Designing a minibinder for a bacterial PTS EIIA type-2 domain-containing protein

Target sequence: MWPARWPNSWLRAEVRQMPSLLLRSTSPELMACRLDAPDRAAVISALADRLAEVDPGVDSEQIQRVALAREEIESTAIGDGVALPHARTDGVAAIRLCVATLARPVDWAAFDGVGVQAVFLIMGSRRAPAQQLRVLADVSGLLRSGGLRDELLAAADAAALYAAIRSASTRKA

Starting binder sequence: MRRLDDDGESDDDEEERERERRRKRKAMLFRLIRQLKPLYLEALKDASEEDRRELRRIYRRALEMFLEDLR

Here is the predicted structure of the unmutated complex.
Amino acid sequence: MWPARWPNSWLRAEVRQMPSLLLRSTSPELMACRLDAPDRAAVISALADRLAEVDPGVDSEQIQRVALAREEIESTAIGDGVALPHARTDGVAAIRLCVATLARPVDWAAFDGVGVQAVFLIMGSRRAPAQQLRVLADVSGLLRSGGLRDELLAAADAAALYAAIRSASTRKA
Amino acid sequence: MRRLDDDGESDDDEEERERERRRKRKAMLFRLIRQLKPLYLEALKDASEEDRRELRRIYRRALEMFLEDLR
């Protein structure tokens, strides 16, 4: 049986090296790999359901309504198959990032006409607007080079999606 | 006898492909800024002075990073 020394060393490393807000906002359970959905509303619905499973008290329908209302103002697609749906609501107590890759391209009314295959849903509390700005800025920075998009599309499962995000965030640090 | 070889796929063709890549990158970075700016402005409406300084720093750093990529 392997010794229990590892837990003590792990705890000290955890305290000294608090993860970035980006990494604290997400987890493997908030990843959806090769999600098969017919339209952007269905994609957002699937991610909102995952968020509600992770955070007790989150209402998936409320997340869907506020995120889709934001999309109706102006598409959050940034081109090259990537979209960043986001909104703030009282129904979310902590900043949350859900990430999906899609089994097939989905129309997101992108300015470049490219169907979306990678989605970053960023949900924040109205009480902490700086957190959402910081997470969106961090995600945007990771997406600048296009390397993360390619890694996400190559990922085989949710754990690989999360590992790609964690790795990209650490390199930028 | 003249060679119509590699000069046909000349520096001009490669320059055009590079120019197109820069245009796509510029468009993407502009769209990223369009996602950030409304969040920033909305956050400023209710922010304390300390929070305003933090918000400005976050937004400015992101803009500087994006502008560097365009250069």
């Amino acid at each position: 049986m392997w010794p229990a020394r590892w837990p003590n060393s792990w705890l000290r490393a955890e305290v000294r090296q608090m993860p970035s807000l980006l990494l604290r906002s997400t987890s493997p359970e908030l990843m959806a790999c090769r999600l098969d959905a017919p339209d952007r509303a269905a994609v957002i619905s699937a991610l909102a359901d995952r968020l509600a499973e992770v955070d007790p008290g989150v209402d998936s329908e409320q997340i869907q309504r506020v995120a889709l209302a934001r999309e109706e103002i102006e598409s959050t697609a940034i081109g090259d198959g990537v979209a960043l749906p986001h909104a703030r609501t009282d129904g979310v107590a902590a900043i949350r990032l859900c990430v999906a890759t899609l089994a097939r391209p989905v129309d997101w009314a992108a300015f470049d006409g490219v169907g979306v295959q990678a989605v970053f849903l960023i949900m924040g509390s109205r009480r902490a607007p700086a957190q959402q700005l910081r997470v969106l800025a961090d995600v945007s920075g990771l997406l600048r080079s296009g390397g993360l998009r390619d890694e996400l599309l190559a990922a085989a499962d949710a754990a690989a999606l999360y590992a790609a995000i964690r790795s990209a965030s650490t390199r930028k640090a | 006898m003249r060679r119509l070889d590699d000069d046909g796929e000349s520096d001009d063709d490669e320059e055009e492909r590079e120019r197109e890549r820069r245009r796509k990158r510029k468009a993407m970075l502009f769209r990223l800024i369009r996602q950030l700016k409304p969040l920033y402005l909305e956050a400023l409406k209710d922010a304390s002075e300390e929070d305003r300084r933090e918000l400005r720093r976050i937004y400015r750093r992101a803009l500087e990073m994006f502008l560097e990529d365009l250069r």

All structures and effects on binding described here are computed predictions, not experimental measurements.

Trial 1. Problem: With the starting binder as the baseline, what does R25F/M28I/E54D do? Solution: It ranks worse. Binder D54, one carbon shorter than glutamate, loses the salt bridge to target R134, a possible cause. I28 still meets target I78, F25 only grazes target R144, and a new bridge from binder K24 to target D80 does not rescue the variant.

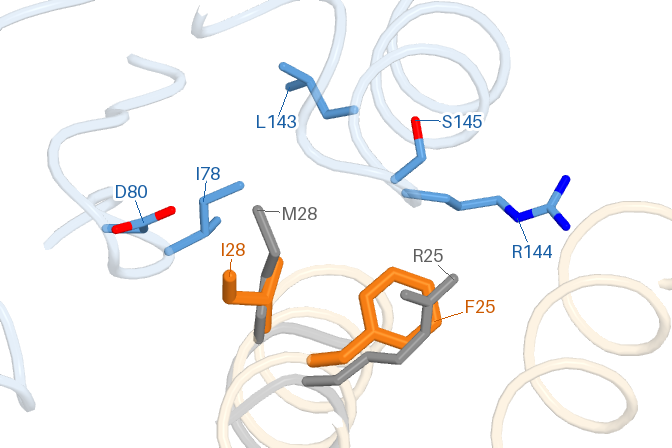
M28I and R25F near target I78, R144 and S145, with old side chains gray, new ones orange and target residues blue. Each close-up shows one of several predicted models, with close polar atoms joined by dashes; the discussion ignores those that don't recur across predictions.

Trial 2. Problem: How does M28W/Q35H/I58A fare? Solution: Predicted affinity decreases sharply. The large W28 reaches more of the target and hydrogen-bonds to its I78 backbone, but H35 gives up glutamine's hydrogen bond to target R70 and its contact with H86. That loss may matter, as may the smaller surface A58 offers target L133 and R134.

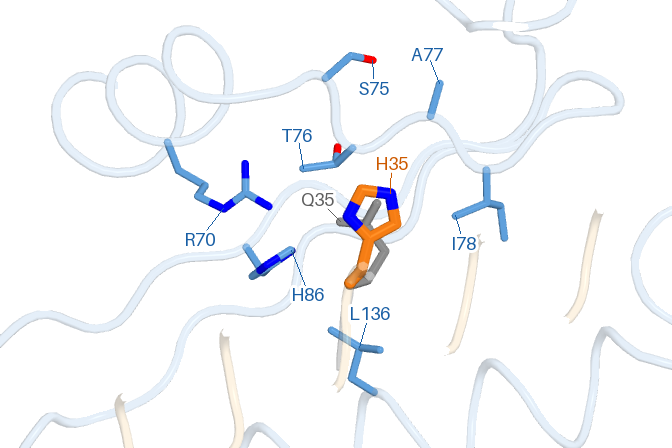
Q35H with target R70, T76 and H86.

Trial 3. Problem: What follows from E42D/A43L, in the first helix? Solution: The pair comes out ahead in the prediction and becomes the baseline. D42 keeps the salt bridge to target R88, while L43 extends alanine's contact with target P129 to R88 too, plausibly filling spare room. Binder Q35 also gains a hydrogen bond to the backbone of target S75.

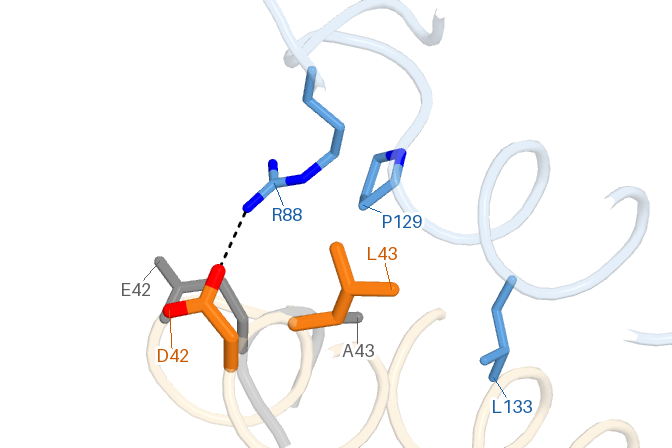
A43L and E42D beside target R88 and P129.

Trial 4. Problem: Where does L29I/D42P rank? Solution: It ranks worse. I29 only skims target R144, which leucine rested against, and P42 loses the bridge to target R88. Proline also lacks the amide hydrogen used in helical bonding, so local distortion might explain why binder Q35 releases the target's S75 backbone.

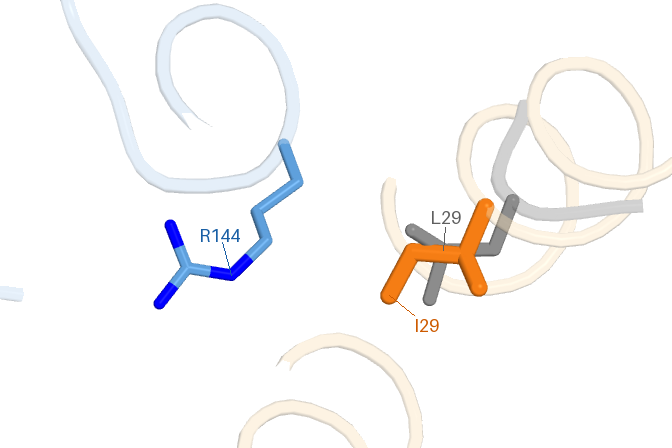
L29I next to target R144.

Trial 5. Problem: What about D51E/M65I/F66L, in the second helix? Solution: The modelled interaction gets stronger, and all three substitutions join the baseline. The contacts do not show why: position 51 still just brushes target P129, I65 keeps target R144 but drops G141, and L66 meets target S140 and R144 as phenylalanine did.

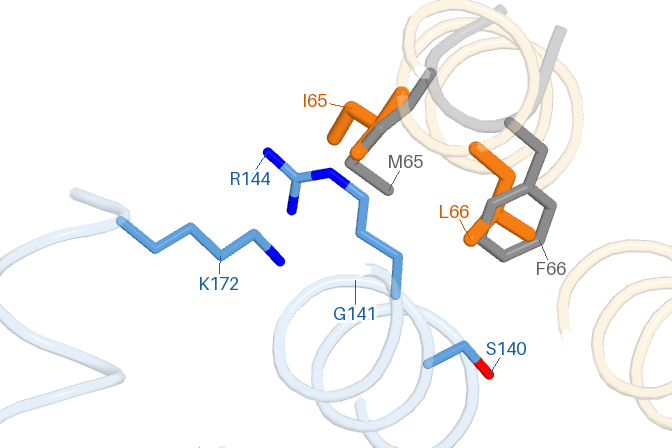
F66L and M65I near target S140, G141 and R144.

Trial 6. Problem: How does R31I/L32Q/D69H compare with the baseline? Solution: It underperforms in silico. I31 and H69 keep their predecessors' packing but lose salt bridges to target E74 and R144, respectively. Q32 sets a polar amide against the hydrophobic target I78, which may be costly, though the three effects cannot be separated.

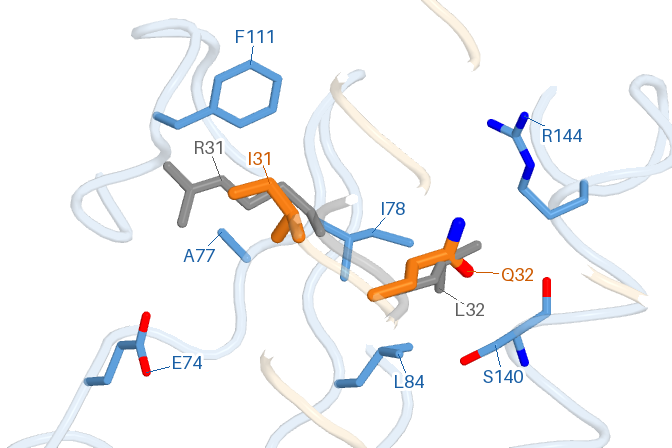
R31I and L32Q with target E74, I78, F111 and S140.

Trial 7. Problem: What happens with L36E/Y40N/D69S? Solution: It ranks far worse, and the binder can no longer be placed reliably on the target. In the baseline, binder L36 lies against target L136 and A137, and binder Y40 against target L133. Charged and small polar replacements probably suit this greasy patch poorly.

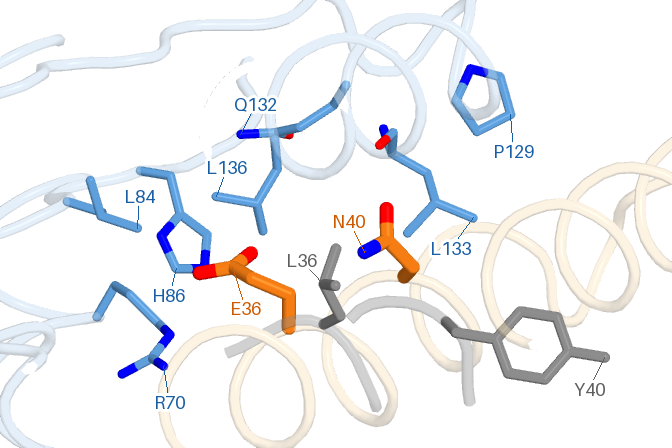
L36E and Y40N, laid onto the earlier design's pose, near target L133 and L136.

Trial 8. Problem: Which way does L43F/E51L/E54K move the prediction? Solution: Predicted affinity decreases steeply, despite added contacts. F43 reaches target Q132 and L133 as well as R88 and P129, and L51 settles against target P129, but binder Q35 loses its bond to target S75. The ring may crowd the site, and K54, still touching target A130, brings positive charge near target R134.

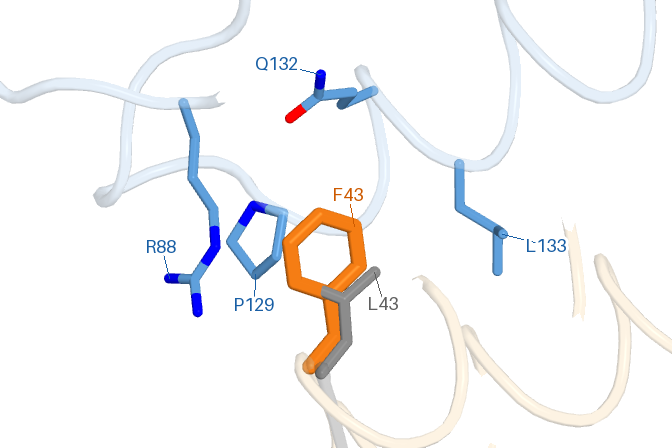
L43F among target R88, P129, Q132 and L133.

Trial 9. Problem: What is the effect of L36I/Y40M? Solution: The variant comes out far behind in the prediction. I36 holds target L136 but loses A137, while M40 meets target L133 as tyrosine did. Both replacements are hydrophobic, which suggests that this patch is sensitive to shape as well.

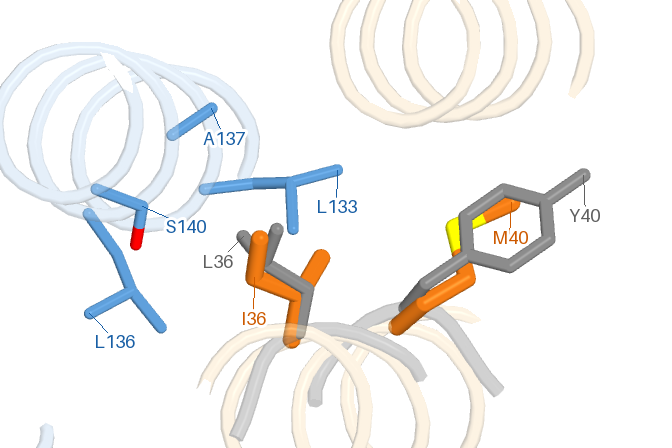
L36I and Y40M facing target L133, L136 and A137.

Trial 10. Problem: How does L32Q/L43F/R57I perform? Solution: It underperforms badly in silico. Q32 adds a hydrogen bond to the backbone of target S140, F43 again spreads to target Q132 and L133, and I57 removes a positive charge near target R134. These apparent gains do not explain the result; burying an amide or accommodating the ring may cost more.

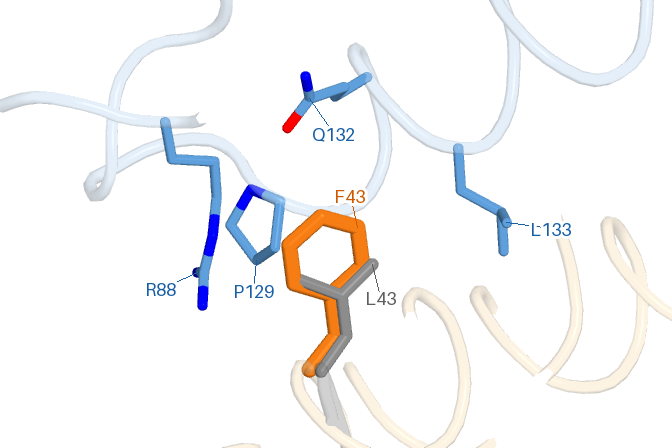
L43F with target R88, P129, Q132 and L133.

Trial 11. Problem: What does R31Q/E51D/L55F bring? Solution: The modelled interaction gets much weaker. Q31 stays against target I78 and F111 without arginine's bridge to E74, and D51 loses a faint touch on target P129. F55 adds P129 to leucine's target partners, A130 and L133, but its bulk may displace binder E54, which leaves A130.

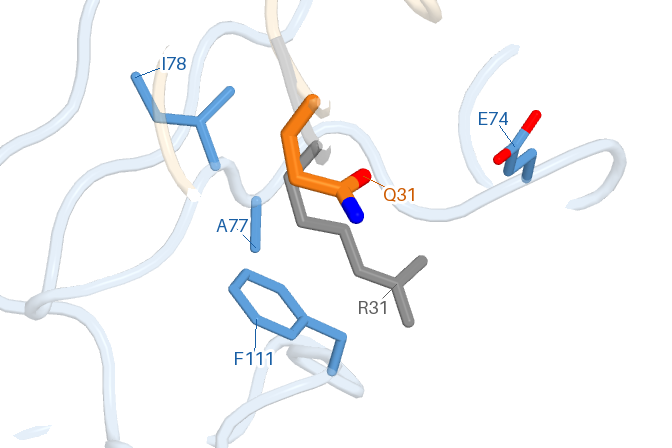
R31Q beside target E74, I78 and F111.

Trial 12. Problem: And L55F/R57Q/L66Y? Solution: This variant ranks far worse. F55 now retains only target A130, and Y66 loses leucine's contacts with target S140 and R144. Q57 removes the like charge near target R134, but any benefit seems outweighed by the poorer seating of the second helix.

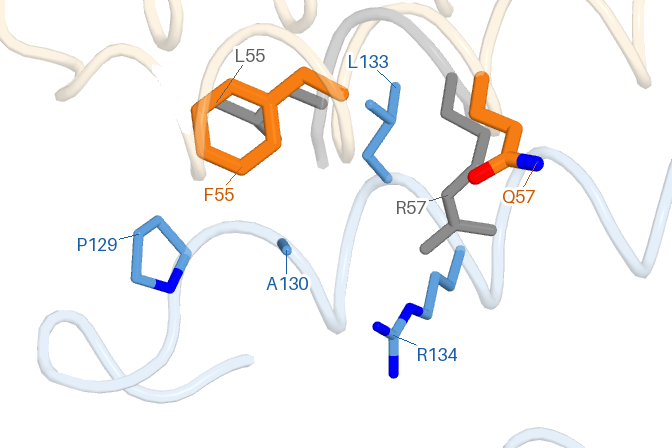
L55F and R57Q near target A130, L133 and R134.

Trial 13. Problem: What comes of Y40F/L55W/I65R? Solution: Predicted affinity decreases markedly. F40 preserves the contact with target L133, whereas W55 loses it, another hint that rings fit position 55 poorly. R65 trades packing against target R144 for a backbone hydrogen bond and brings two positive side chains close together.

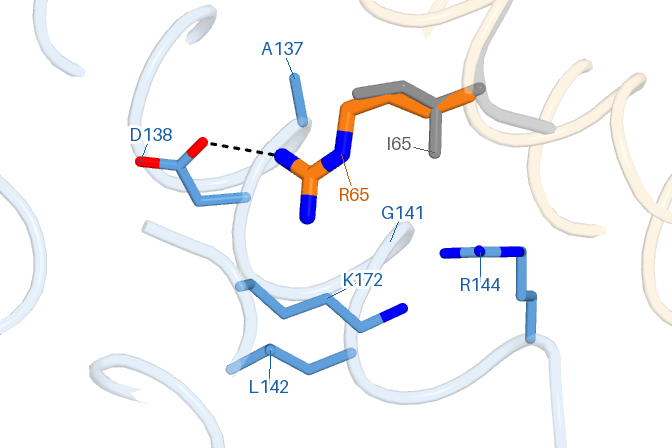
I65R near target G141 and R144.

Trial 14. Problem: How does L32V/Y40E turn out? Solution: It comes out far behind in the prediction, with no dependable binding arrangement. Valine shortens the side chain facing target I78 and S140, and glutamate puts a charge where tyrosine covered target L133. The charge is a plausible culprit, although neither substitution is tested alone.

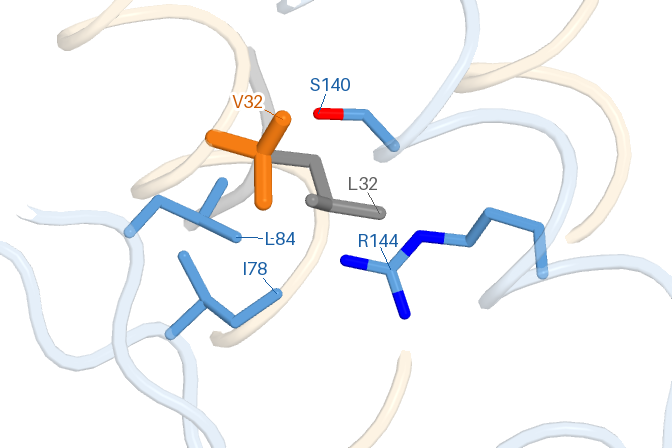
L32V with target I78 and S140.

Trial 15. Problem: What does K24R/P38L/D69A do? Solution: It outperforms the baseline in silico and replaces it. Two positions without lasting target contacts gain them: R24 forms a salt bridge with target D80, and L38 leans on target E74. Removing proline may also steady the first helix. A69 still touches target R144 without a salt bridge, so that bridge appears dispensable in this combination.

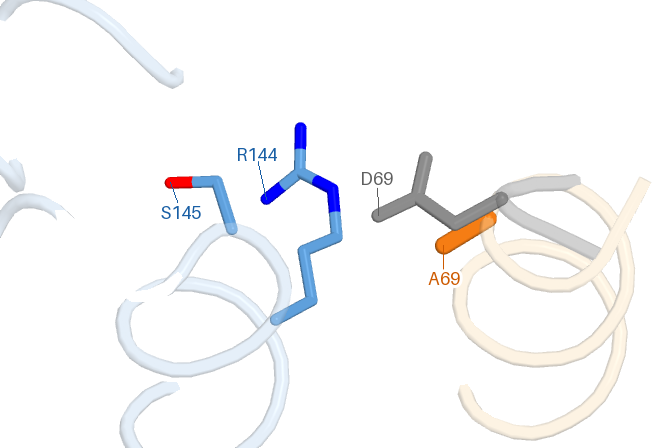
D69A beside target R144 and S145.

Trial 16. Problem: How does R31G/L32A/L44M compare? Solution: It ranks about the same, so the baseline stays. G31 loses the bridge to target E74, both G31 and A32 retain only faint contact with target I78, and position 44 remains off the interface. Neighbours may compensate: binder M28 gains target V82 and L143, and binder Q35 gains target I78.

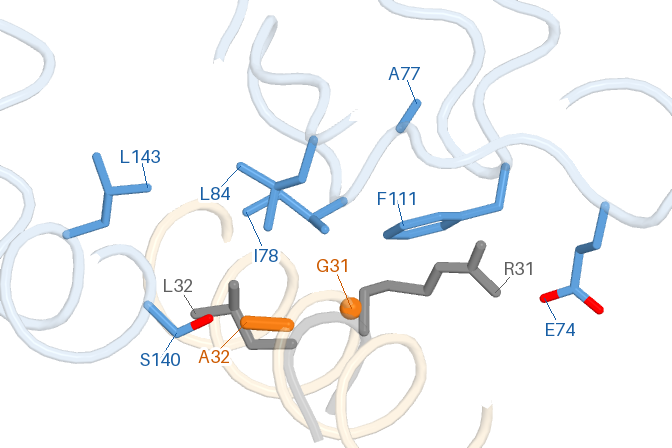
R31G and L32A near target E74, I78, F111 and S140.

The best design is that of trial 15, which carries K24R/P38L/E42D/A43L/D51E/M65I/F66L/D69A and ranks far better than the start.

Final binder sequence: MRRLDDDGESDDDEEERERERRRRRKAMLFRLIRQLKLLYLDLLKDASEEERRELRRIYRRALEILLEALR

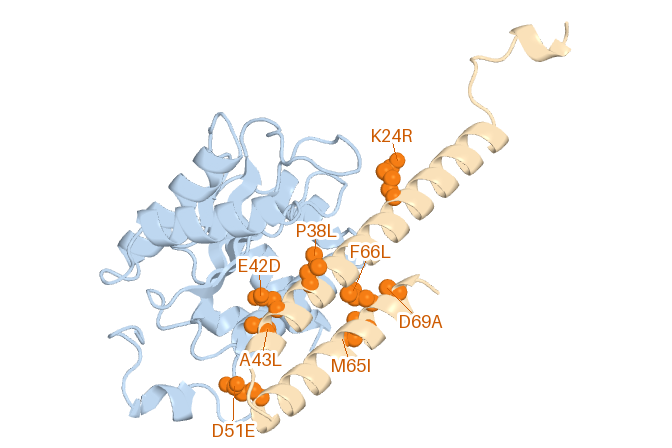
The final complex, with the target pale blue, the binder pale orange and side chains that differ from the start as orange spheres.

What does this target want from a binder? The predictions favor a closely fitted hydrophobic centre, with binder L36, L39, Y40, L43, L55 and I58 covering the target helix from P129 to A137. They favor modest nonpolar side chains at binder positions 29, 65, 66 and 69, around target S140 and R144. Binder M28, R31 and L32 cover target I78, although shrinking 31 and 32 together is tolerated.

Around this centre, the favored design has glutamine at 35 to hydrogen-bond with target R70 and S75, an acid at 42 for target R88, arginines at 24 and 34 for target D80 and E74, and leucine in place of proline at 38.

The predictions disfavor variants that replace L36 or Y40, put rings at 43 or 55, or introduce Q32 or P42. Because substitutions always come in groups, these preferences are inferences, and extra contacts alone do not ensure stronger predicted binding.